Stepwise edits to a nanobody against a bacterial DUF2922 domain-containing protein

The target is a bacterial DUF2922 domain-containing protein, or possibly one domain of it.

Target sequence: MAITTTLRMSFRNQAGKTVSISLDNPKAGLTSAAVEAAMDLMIAKNIFTTSGGDLVSKYDAKLISTDTTDLYNPPA

Starting nanobody, numbered sequentially along the chain: QVQLQESGGGLVQAGGSLRLSCTVSGRTSSSYTMGWFRQAAGKGREFVAAMNWRSGSAYHTDSVKGRFTISKDSAKNTMYLQMNSLKPEDTAVYYCAHISFTDYDDEYTAYYNWGQGTQVTVSS

Folding the sequences together gives this model.
Amino acid sequence: MAITTTLRMSFRNQAGKTVSISLDNPKAGLTSAAVEAAMDLMIAKNIFTTSGGDLVSKYDAKLISTDTTDLYNPPA
Amino acid sequence: QVQLQESGGGLVQAGGSLRLSCTVSGRTSSSYTMGWFRQAAGKGREFVAAMNWRSGSAYHTDSVKGRFTISKDSAKNTMYLQMNSLKPEDTAVYYCAHISFTDYDDEYTAYYNWGQGTQVTVSS
């Protein structure tokens, strides 16, 4: 059994395509304001580039929690 | 695949300095981003800093801006994190990450390769 939390930040690139960057197990206390500011700086600093170009705008950001329970595991 | 090796962690007094290193080996794309993340015991993972490897453009999270500096030595395929004015709250396992994008179904999704982590402990 595993519970995971993922921060997913989504952007549009120069080609108009969605670009998603996720971080598993983000620290607690992450505010929407802090996430938005970080996303704005990721765009302004051009720290990520795709084959469709640089990030140009924010699309959304979500905290996603998943609870996974093993019912059967394949042999090692 | 990409392999990452961190070093430079340790025990240091508050106000002190450390420099972390991350050496990249293996096959990688021509365009990727390198980053530093940290995770304190019992806490979630926190972004610290990142750098576009080709351009050298860098971003530091607000809690470390002015104290930590990400840099690179392209000849050695090594990323650095210079950590100055360390505080007890900087205590964590620090991970380097290689970040590239997969293009699947007209979307781009970041794909991470992680190092093993290096412990940084700042005593008060």
């Amino acid at each position: 059994m595993a519970i995971t939390t993922t921060l997913r930040m989504s952007f549009r690139n120069q080609a108009g395509k969605t670009v998603s960057i996720s971080l598993d197990n983000p620290k607690a206390g992450l505010t929407s304001a802090a996430v938005e500011a970080a996303m704005d700086l990721m765009i302004a600093k051009n720290i990520f580039t795709t084959s469709g170009g640089d990030l140009v705008s924010k699309y959304d950001a979500k905290l996603i929690s998943t609870d996974t329970t093993d019912l059967y595991n394949p042999p090692a | 695949q990409v392999q990452l090796q961190e070093s430079g962690g340790g025990l240091v007094q508050a106000g002190g300095s450390l420099r972390l290193s991350c050496t990249v080996s293996g096959r990688t794309s021509s365009s990727y981003t390198m980053g530093w993340f940290r995770q304190a015991a019992g806490k979630g993972r926190e972004f610290v800093a990142a750098m576009n490897w080709r351009s050298g453009s860098a971003y530091h999270t607000d809690s470390v801006k002015g104290r930590f500096t990400i840099s690179k030595d392209s000849a050695k395929n090594t990323m650095y994190l210079q950590m100055n004015s360390l505080k007890p709250e900087d205590t964590a396992v620090y991970y380097c990450a290689h970040i590239s994008f997969t293009d699947y179904d007209d979307e781009y999704t970041a794909y991470y390769n992680w190092g093993q982590g290096t412990q940084v402990t700042v005593s008060s």

All structures here are predicted, and every effect on binding is judged from those models rather than measured.

The first mutant changes the nanobody's Tyr59 to Trp in CDR2 and Phe101 to Asn in CDR3. Its predicted affinity is far lower than that of the starting design, which remains the reference. Tyr59 lies against the target's Leu41, Lys45 and Ile47, and Phe101 against its Val19, Ile21, Phe48 and Thr50, whereas the mutant cannot be placed reliably on the target. Added bulk at 59 or a polar amide in a greasy patch at 101 could each be responsible.

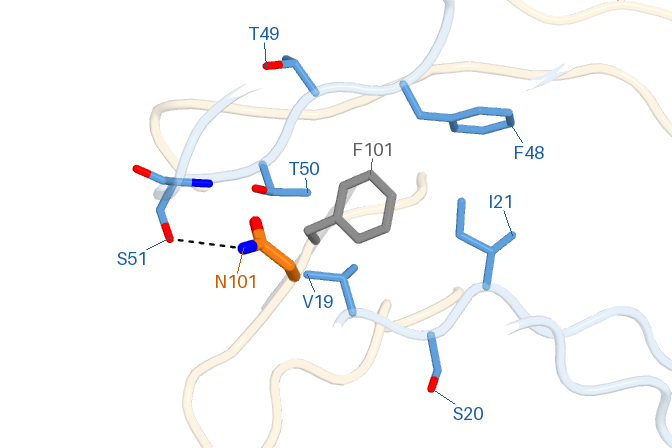
Phe101 to Asn near target Val19, Ile21, Phe48 and Thr50, with the old side chain in gray, the new one in orange and target residues in blue. In every panel, a dashed line is a polar contact in that particular model; the text follows the consensus of the predictions, so the two can differ.

Changing Ser57 to Asn in CDR2 and Asp106 to Ala in CDR3 leaves predicted binding about the same. Ser57 only grazes target residues Lys45 to Ile47, while Asn57 hydrogen bonds to the backbone of Asn46. Ala106 gives up most of the aspartate's contact with target Lys17. The gain and loss may cancel, or both may be minor, and neither edit is kept.

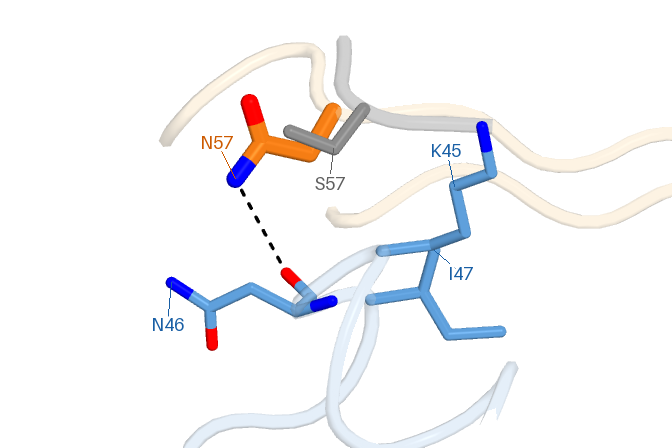
Ser57 to Asn beside target Lys45, Asn46 and Ile47.

Tyr59 to Arg, made alone, is predicted to diminish binding sharply. The tyrosine's packing against target Leu41, Lys45 and Ile47 gives way to a complex with no dependable arrangement. A positive charge probably fits poorly among hydrophobic side chains and next to a lysine.

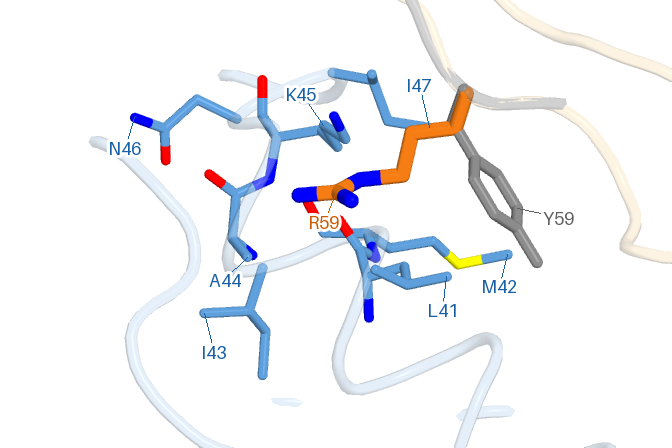
Tyr59 to Arg, laid onto the earlier design's pose, near target Leu41, Lys45 and Ile47.

The next mutant combines Thr33 to Asp in CDR1 with Ser57 to Lys, and it scores far below the reference. Thr33 hydrogen bonds to the backbone of target Ile47 and rests on Phe48, while Ser57 is peripheral. With both replaced, the binding mode becomes uncertain. Aspartate could be costly to bury against Phe48, and Lys57 could be repelled by target Lys45, but the pair does not separate these possibilities.

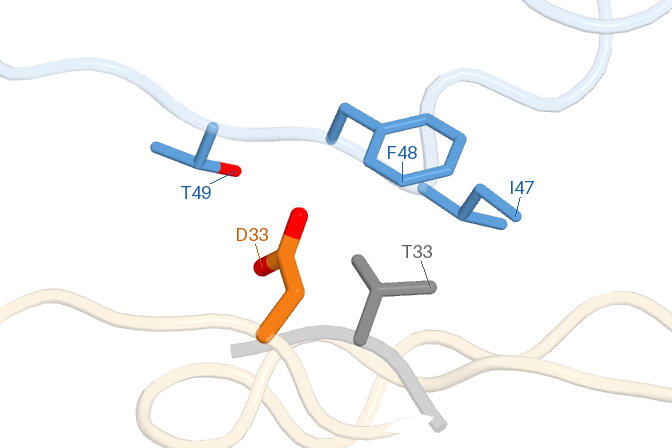
Thr33 to Asp beside target Ile47, Phe48 and Thr49.

Tyr112 to Ile, in CDR3, is expected to hurt binding. Tyrosine lies against target Ser22 and hydrogen bonds to its backbone, whereas isoleucine merely brushes Ser22 and Leu23. The shorter, branched side chain seems unable to replace that contact with the target's strand.

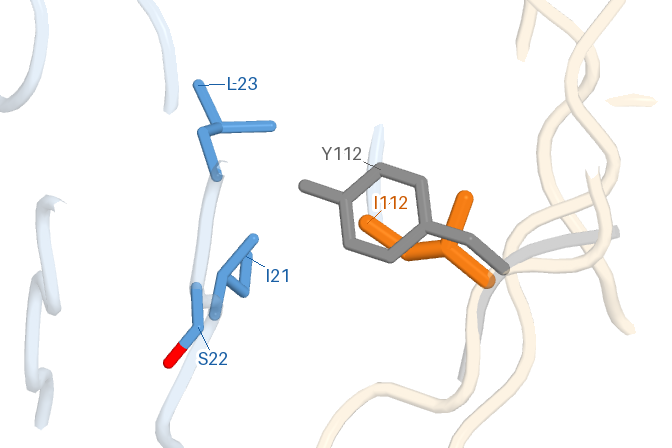
Tyr112 to Ile near target Ile21, Ser22 and Leu23.

Tyr59 to Leu is predicted to boost binding. Leucine keeps the contacts with target Leu41, Lys45 and Ile47 and adds Met42. This helical patch is largely aliphatic, and a compact nonpolar side chain plausibly settles into it better than a tyrosine ring or a charged arginine. The mutant becomes the reference, carrying Leu59 forward.

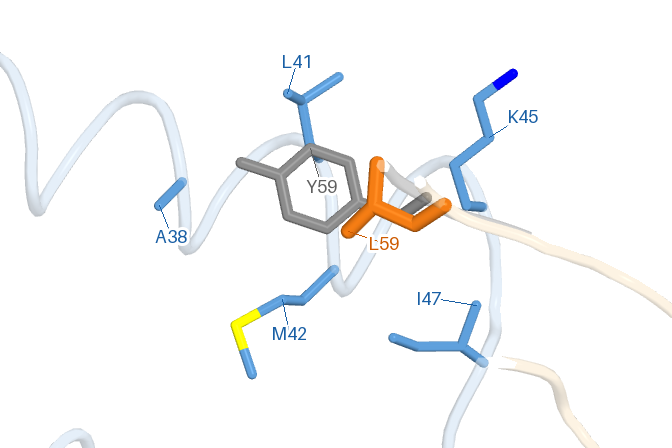
Tyr59 to Leu among target Leu41, Met42, Lys45 and Ile47.

With Ile99 to His in CDR3, predicted affinity is much lower. Isoleucine sits against target Phe48, and histidine touches both Phe48 and Ile21. Elsewhere, however, the nanobody's Tyr108 and Tyr112 lose their hydrogen bonds to the backbone of target Gly52 and Ser22, and Ala110 comes away from Ile21. A polar ring in this hydrophobic spot appears to unsettle the rest of the loop.

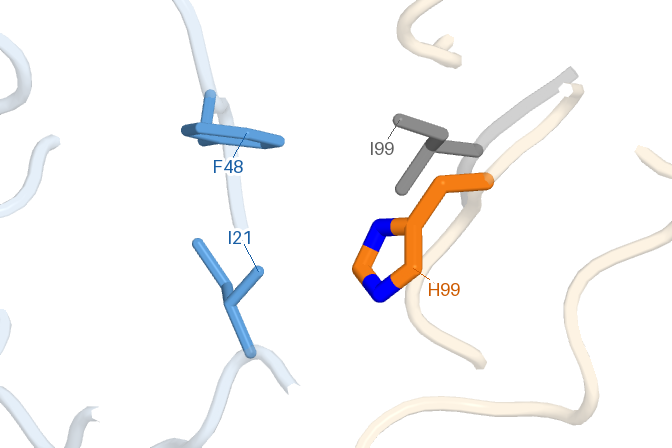
Ile99 to His beside target Ile21 and Phe48.

Pairing Phe101 to Lys with Tyr112 to His gives a mutant that scores well below the reference. The original residues cover the target's Val19, Ile21, Phe48 and Thr50 patch and its Ser22, respectively, and without them the model finds no convincing placement. Burying a lysine among nonpolar groups is a likely penalty, though the histidine may contribute too.

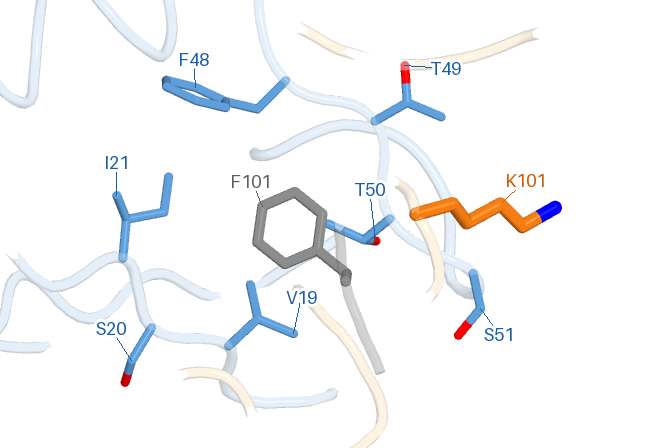
Phe101 to Lys near target Val19, Ile21, Phe48 and Thr50.

Tyr112 to Trp is expected to hurt binding badly. Tryptophan retains a hydrogen bond to the backbone of target Ser22 but packs on Ile21 instead of Ser22. The nanobody's Ile99 also reaches Ile21, and its Asn52 gains a hydrogen bond to the backbone of target Ile47. These contacts do not explain the drop, although the isoleucine and tryptophan results together suggest that tyrosine's particular shape matters.

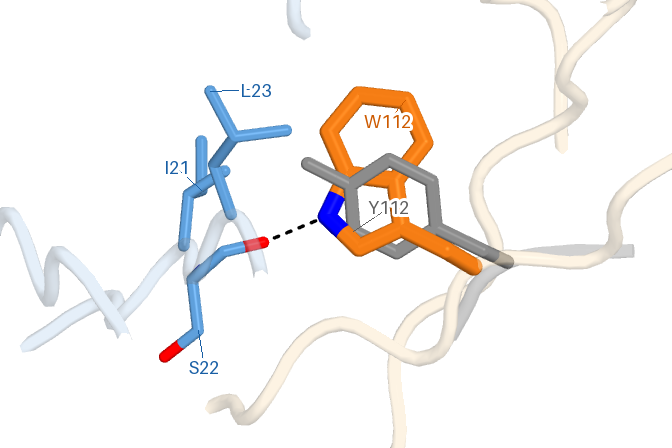
Tyr112 to Trp near target Ile21, Ser22 and Leu23.

The mutant with Thr102 to Arg and Thr109 to Ile, both in CDR3, scores above the reference. Neither threonine nor arginine at 102 makes lasting contact with the target, and either residue at 109 only skims target Ser20. The gains lie nearby: the nanobody's Asp103 forms a salt bridge with target Lys17, and its Tyr108 packs against Ser51. The edits may act indirectly by shaping the loop, but neither can be credited alone. Both enter the new reference.

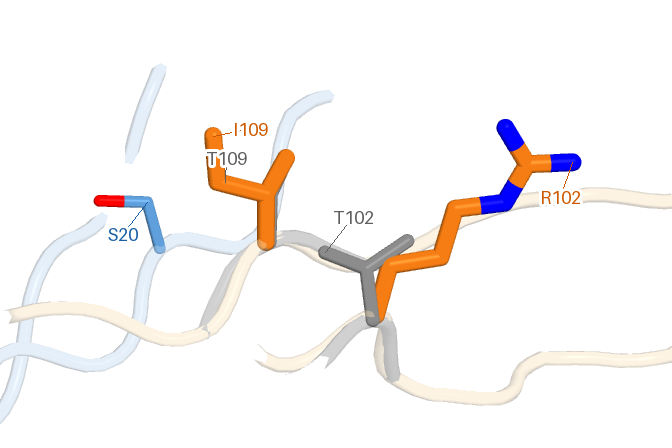
Thr102 to Arg and Thr109 to Ile, with target Ser20.

Asp105 to Glu, in CDR3, makes no appreciable difference to predicted affinity. A backbone hydrogen bond between residue 105 and target Lys17 fades to a glancing contact, and the nanobody's Ser31 loses its bond to the backbone of target Thr49. The charge is conserved and these bonds seem dispensable. Asp105 stays.

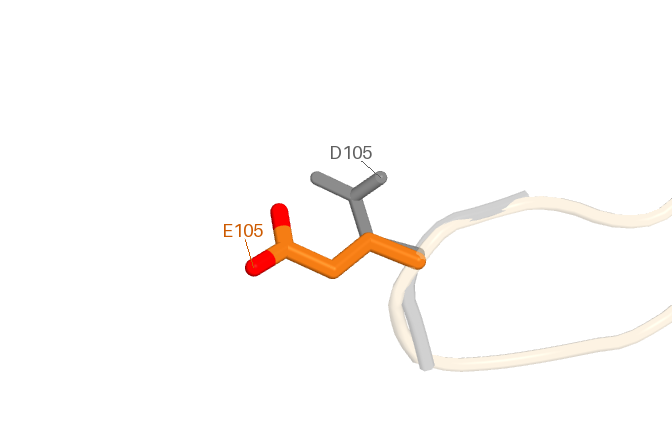
Asp105 to Glu, with no target residue close enough to be drawn.

Ala110 to Phe, also in CDR3, scores level with the reference. Alanine pairs backbone to backbone with target Ser20, as neighboring strands do in a sheet, and touches Ile21. Phenylalanine keeps both contacts and extends to Val19, Phe48 and Thr50, while the nanobody's Phe101 picks up target Ser51. However, nanobody Ser31 and Asn52 lose hydrogen bonds to the target loop at Asn46 and Thr49. Those losses may offset the extra packing, and alanine is retained.

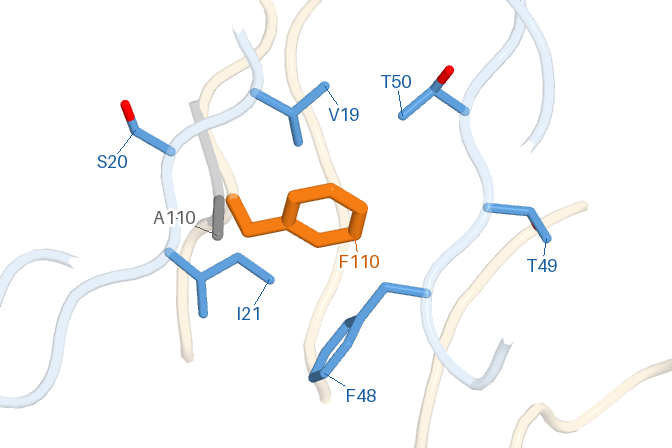
Ala110 to Phe near target Val19, Ser20, Ile21, Phe48 and Thr50.

Ala110 to Ile is predicted to diminish binding. Isoleucine contacts the same target residues as alanine, Ser20 and Ile21. Meanwhile the framework loosens, as Arg45 loses its backbone hydrogen bond with target Lys27 and Trp114 leaves target Leu23. The branched side chain may shift the nanobody without adding useful packing.

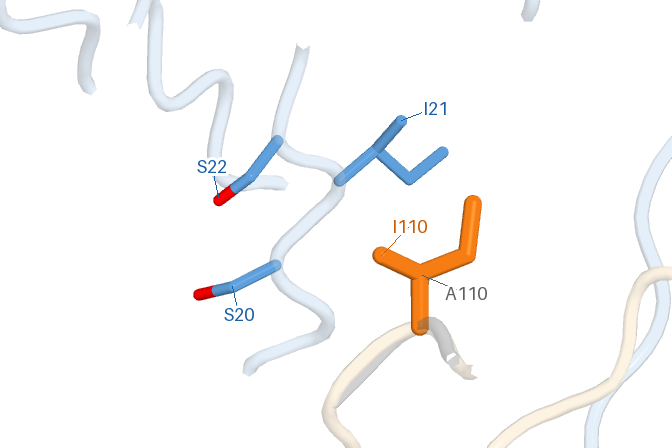
Ala110 to Ile beside target Ser20, Ile21 and Ser22.

For Phe101 to Tyr, predicted affinity is far lower. The ring still meets target Val19, Ile21, Phe48 and Thr50, but the nanobody's Ile99 loses Phe48, its Tyr108 no longer packs on Ser51, and its Asn52 loses the bond to the backbone of Asn46. The only chemical addition is a hydroxyl, so the site seems to have little tolerance for polarity or extra length. That reading also fits the earlier mutants containing Asn101 and Lys101.

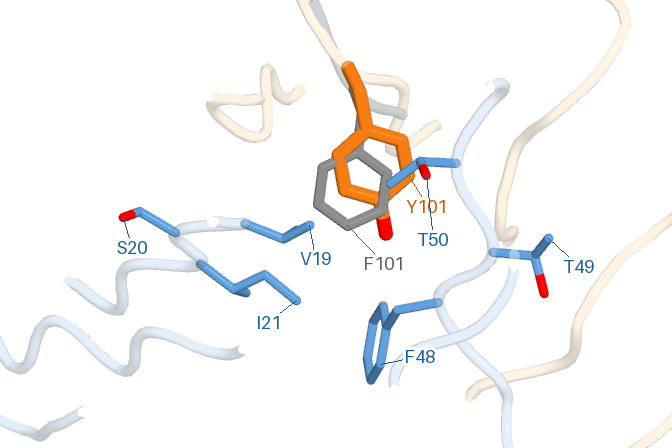
Phe101 to Tyr among target Val19, Ile21, Phe48 and Thr50.

Tyr108 to His, in CDR3, is expected to be roughly neutral. Histidine preserves the backbone pairing with target Thr18 and Ser20 and the packing on Lys17, Val19 and Thr50. It trades tyrosine's contacts with Ser51 and Gly52 for a hydrogen bond to target Asn13. The nanobody also loses the bond from Asn52 to target Asn46 and the salt bridge from Asp103 to target Lys17. Tyrosine's hydroxyl appears unnecessary, but the edit offers no advantage and is set aside.

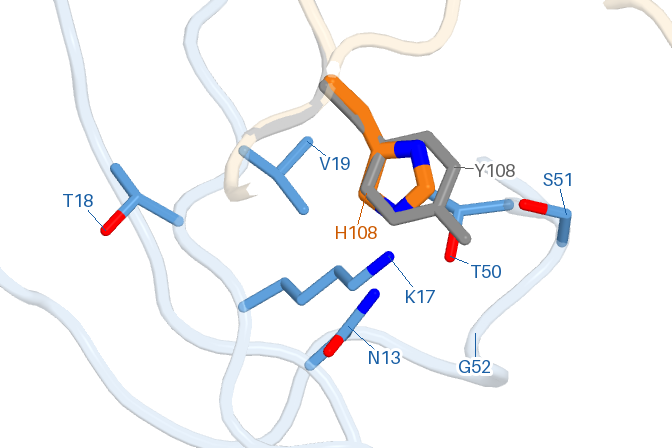
Tyr108 to His near target Asn13, Lys17, Val19, Thr50 and Ser51.

Ala110 to Tyr scores below the reference. Tyrosine keeps the pairing with target Ser20, spreads from Ile21 onto Val19, Phe48 and Thr50, and hydrogen bonds to the backbone of Thr49. In exchange, the nanobody's Phe101 loses Val19, and its Ser31 and Asn52 lose bonds to the backbone of target Thr49 and Asn46. Larger residues at 110 seem to disturb existing contacts, with phenylalanine only breaking even.

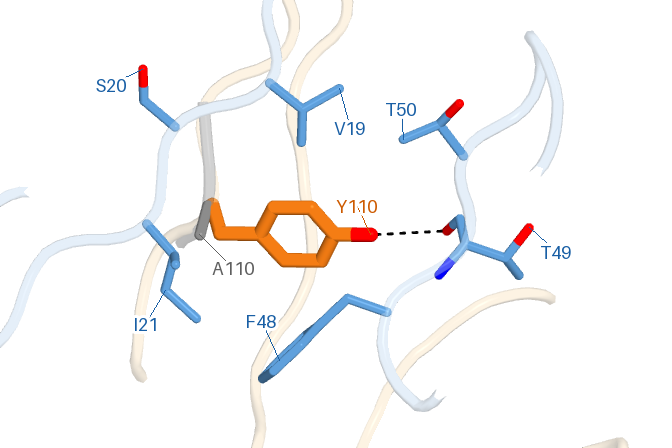
Ala110 to Tyr near target Val19, Ile21, Phe48, Thr49 and Thr50.

Asn52 to Asp in CDR2, together with Phe101 to Tyr, is predicted to diminish binding greatly. Asp52 still touches target Ile47 but lacks asparagine's hydrogen bonds to Asn46 and Thr49, consistent with the loss of the amide donor. Tyr101 covers the same patch as phenylalanine, while nanobody Ile99 and Trp114 lose target Phe48 and Leu23, respectively. Because Tyr101 alone already causes a large predicted drop, the cost of Asp52 remains unknown.

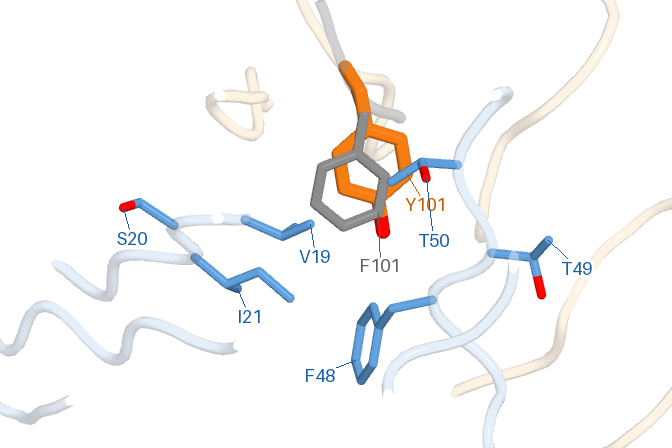
Phe101 to Tyr in the double mutant, near target Val19, Ile21, Phe48 and Thr50.

Tyr108 to Ile is expected to help binding. Isoleucine keeps the backbone pairing with target Thr18 and Ser20 and the packing on Lys17 and Val19, but gives up Thr50, Ser51 and Gly52. The nanobody's Phe101 now also reaches target Thr49. Elsewhere, nanobody Asn52 loses its bond to target Asn46, Asp103 its salt bridge with Lys17, and Glu107 its contact with Thr18. The contacts alone do not account for the improvement. Isoleucine's preference for strand geometry may support the backbone pairing, an advantage histidine would not share. This mutant becomes the reference.

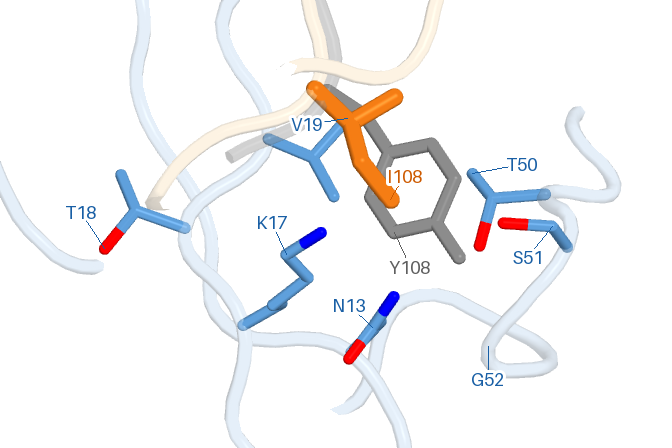
Tyr108 to Ile near target Lys17, Thr18, Val19 and Thr50.

The best design overall therefore carries Tyr59 to Leu, Thr102 to Arg, Tyr108 to Ile and Thr109 to Ile. It scores far above the starting nanobody, and its interface is predicted with confidence.

Final sequence: QVQLQESGGGLVQAGGSLRLSCTVSGRTSSSYTMGWFRQAAGKGREFVAAMNWRSGSALHTDSVKGRFTISKDSAKNTMYLQMNSLKPEDTAVYYCAHISFRDYDDEIIAYYNWGQGTQVTVSS

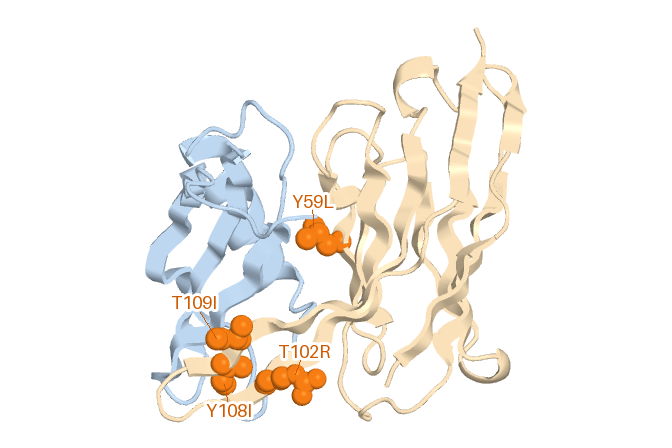
The whole final complex, with the target in pale blue, the nanobody in pale orange and the side chains that differ from the start as orange spheres.

The predictions favor a binder that pairs its backbone with the target's strand at Thr18 and Ser20 and covers the nearby hydrophobic surface with closely fitting side chains. On the nanobody, that means isoleucine at 108 and a small alanine at 110 along the strand, Phe101 over target Val19, Ile21 and Phe48, and nonpolar Ile99 against Phe48. Tyrosine is preferred at 112 beside target Ser22, and leucine at 59 against the helix bearing Leu41, Met42 and Lys45. Arg102 and Ile109 are favored as a pair, despite making little direct contact.

The nanobody's Thr33 and Asn52 supply neutral hydrogen bonding groups to the target loop around Ile47 and Thr49, though neither was tested alone. Its framework residues Phe37, Arg45, Glu46 and Trp114, never edited, hold the stretch from target Leu23 to Lys27.

The models argue against a positive charge at 59, a polar ring at 99, even an added hydroxyl at 101, isoleucine or tyrosine at 110, and isoleucine or tryptophan at 112. Extra contacts are no guarantee of higher predicted affinity here, and the favored side chains tend to be those that leave the main hydrophobic packing and backbone pairing intact.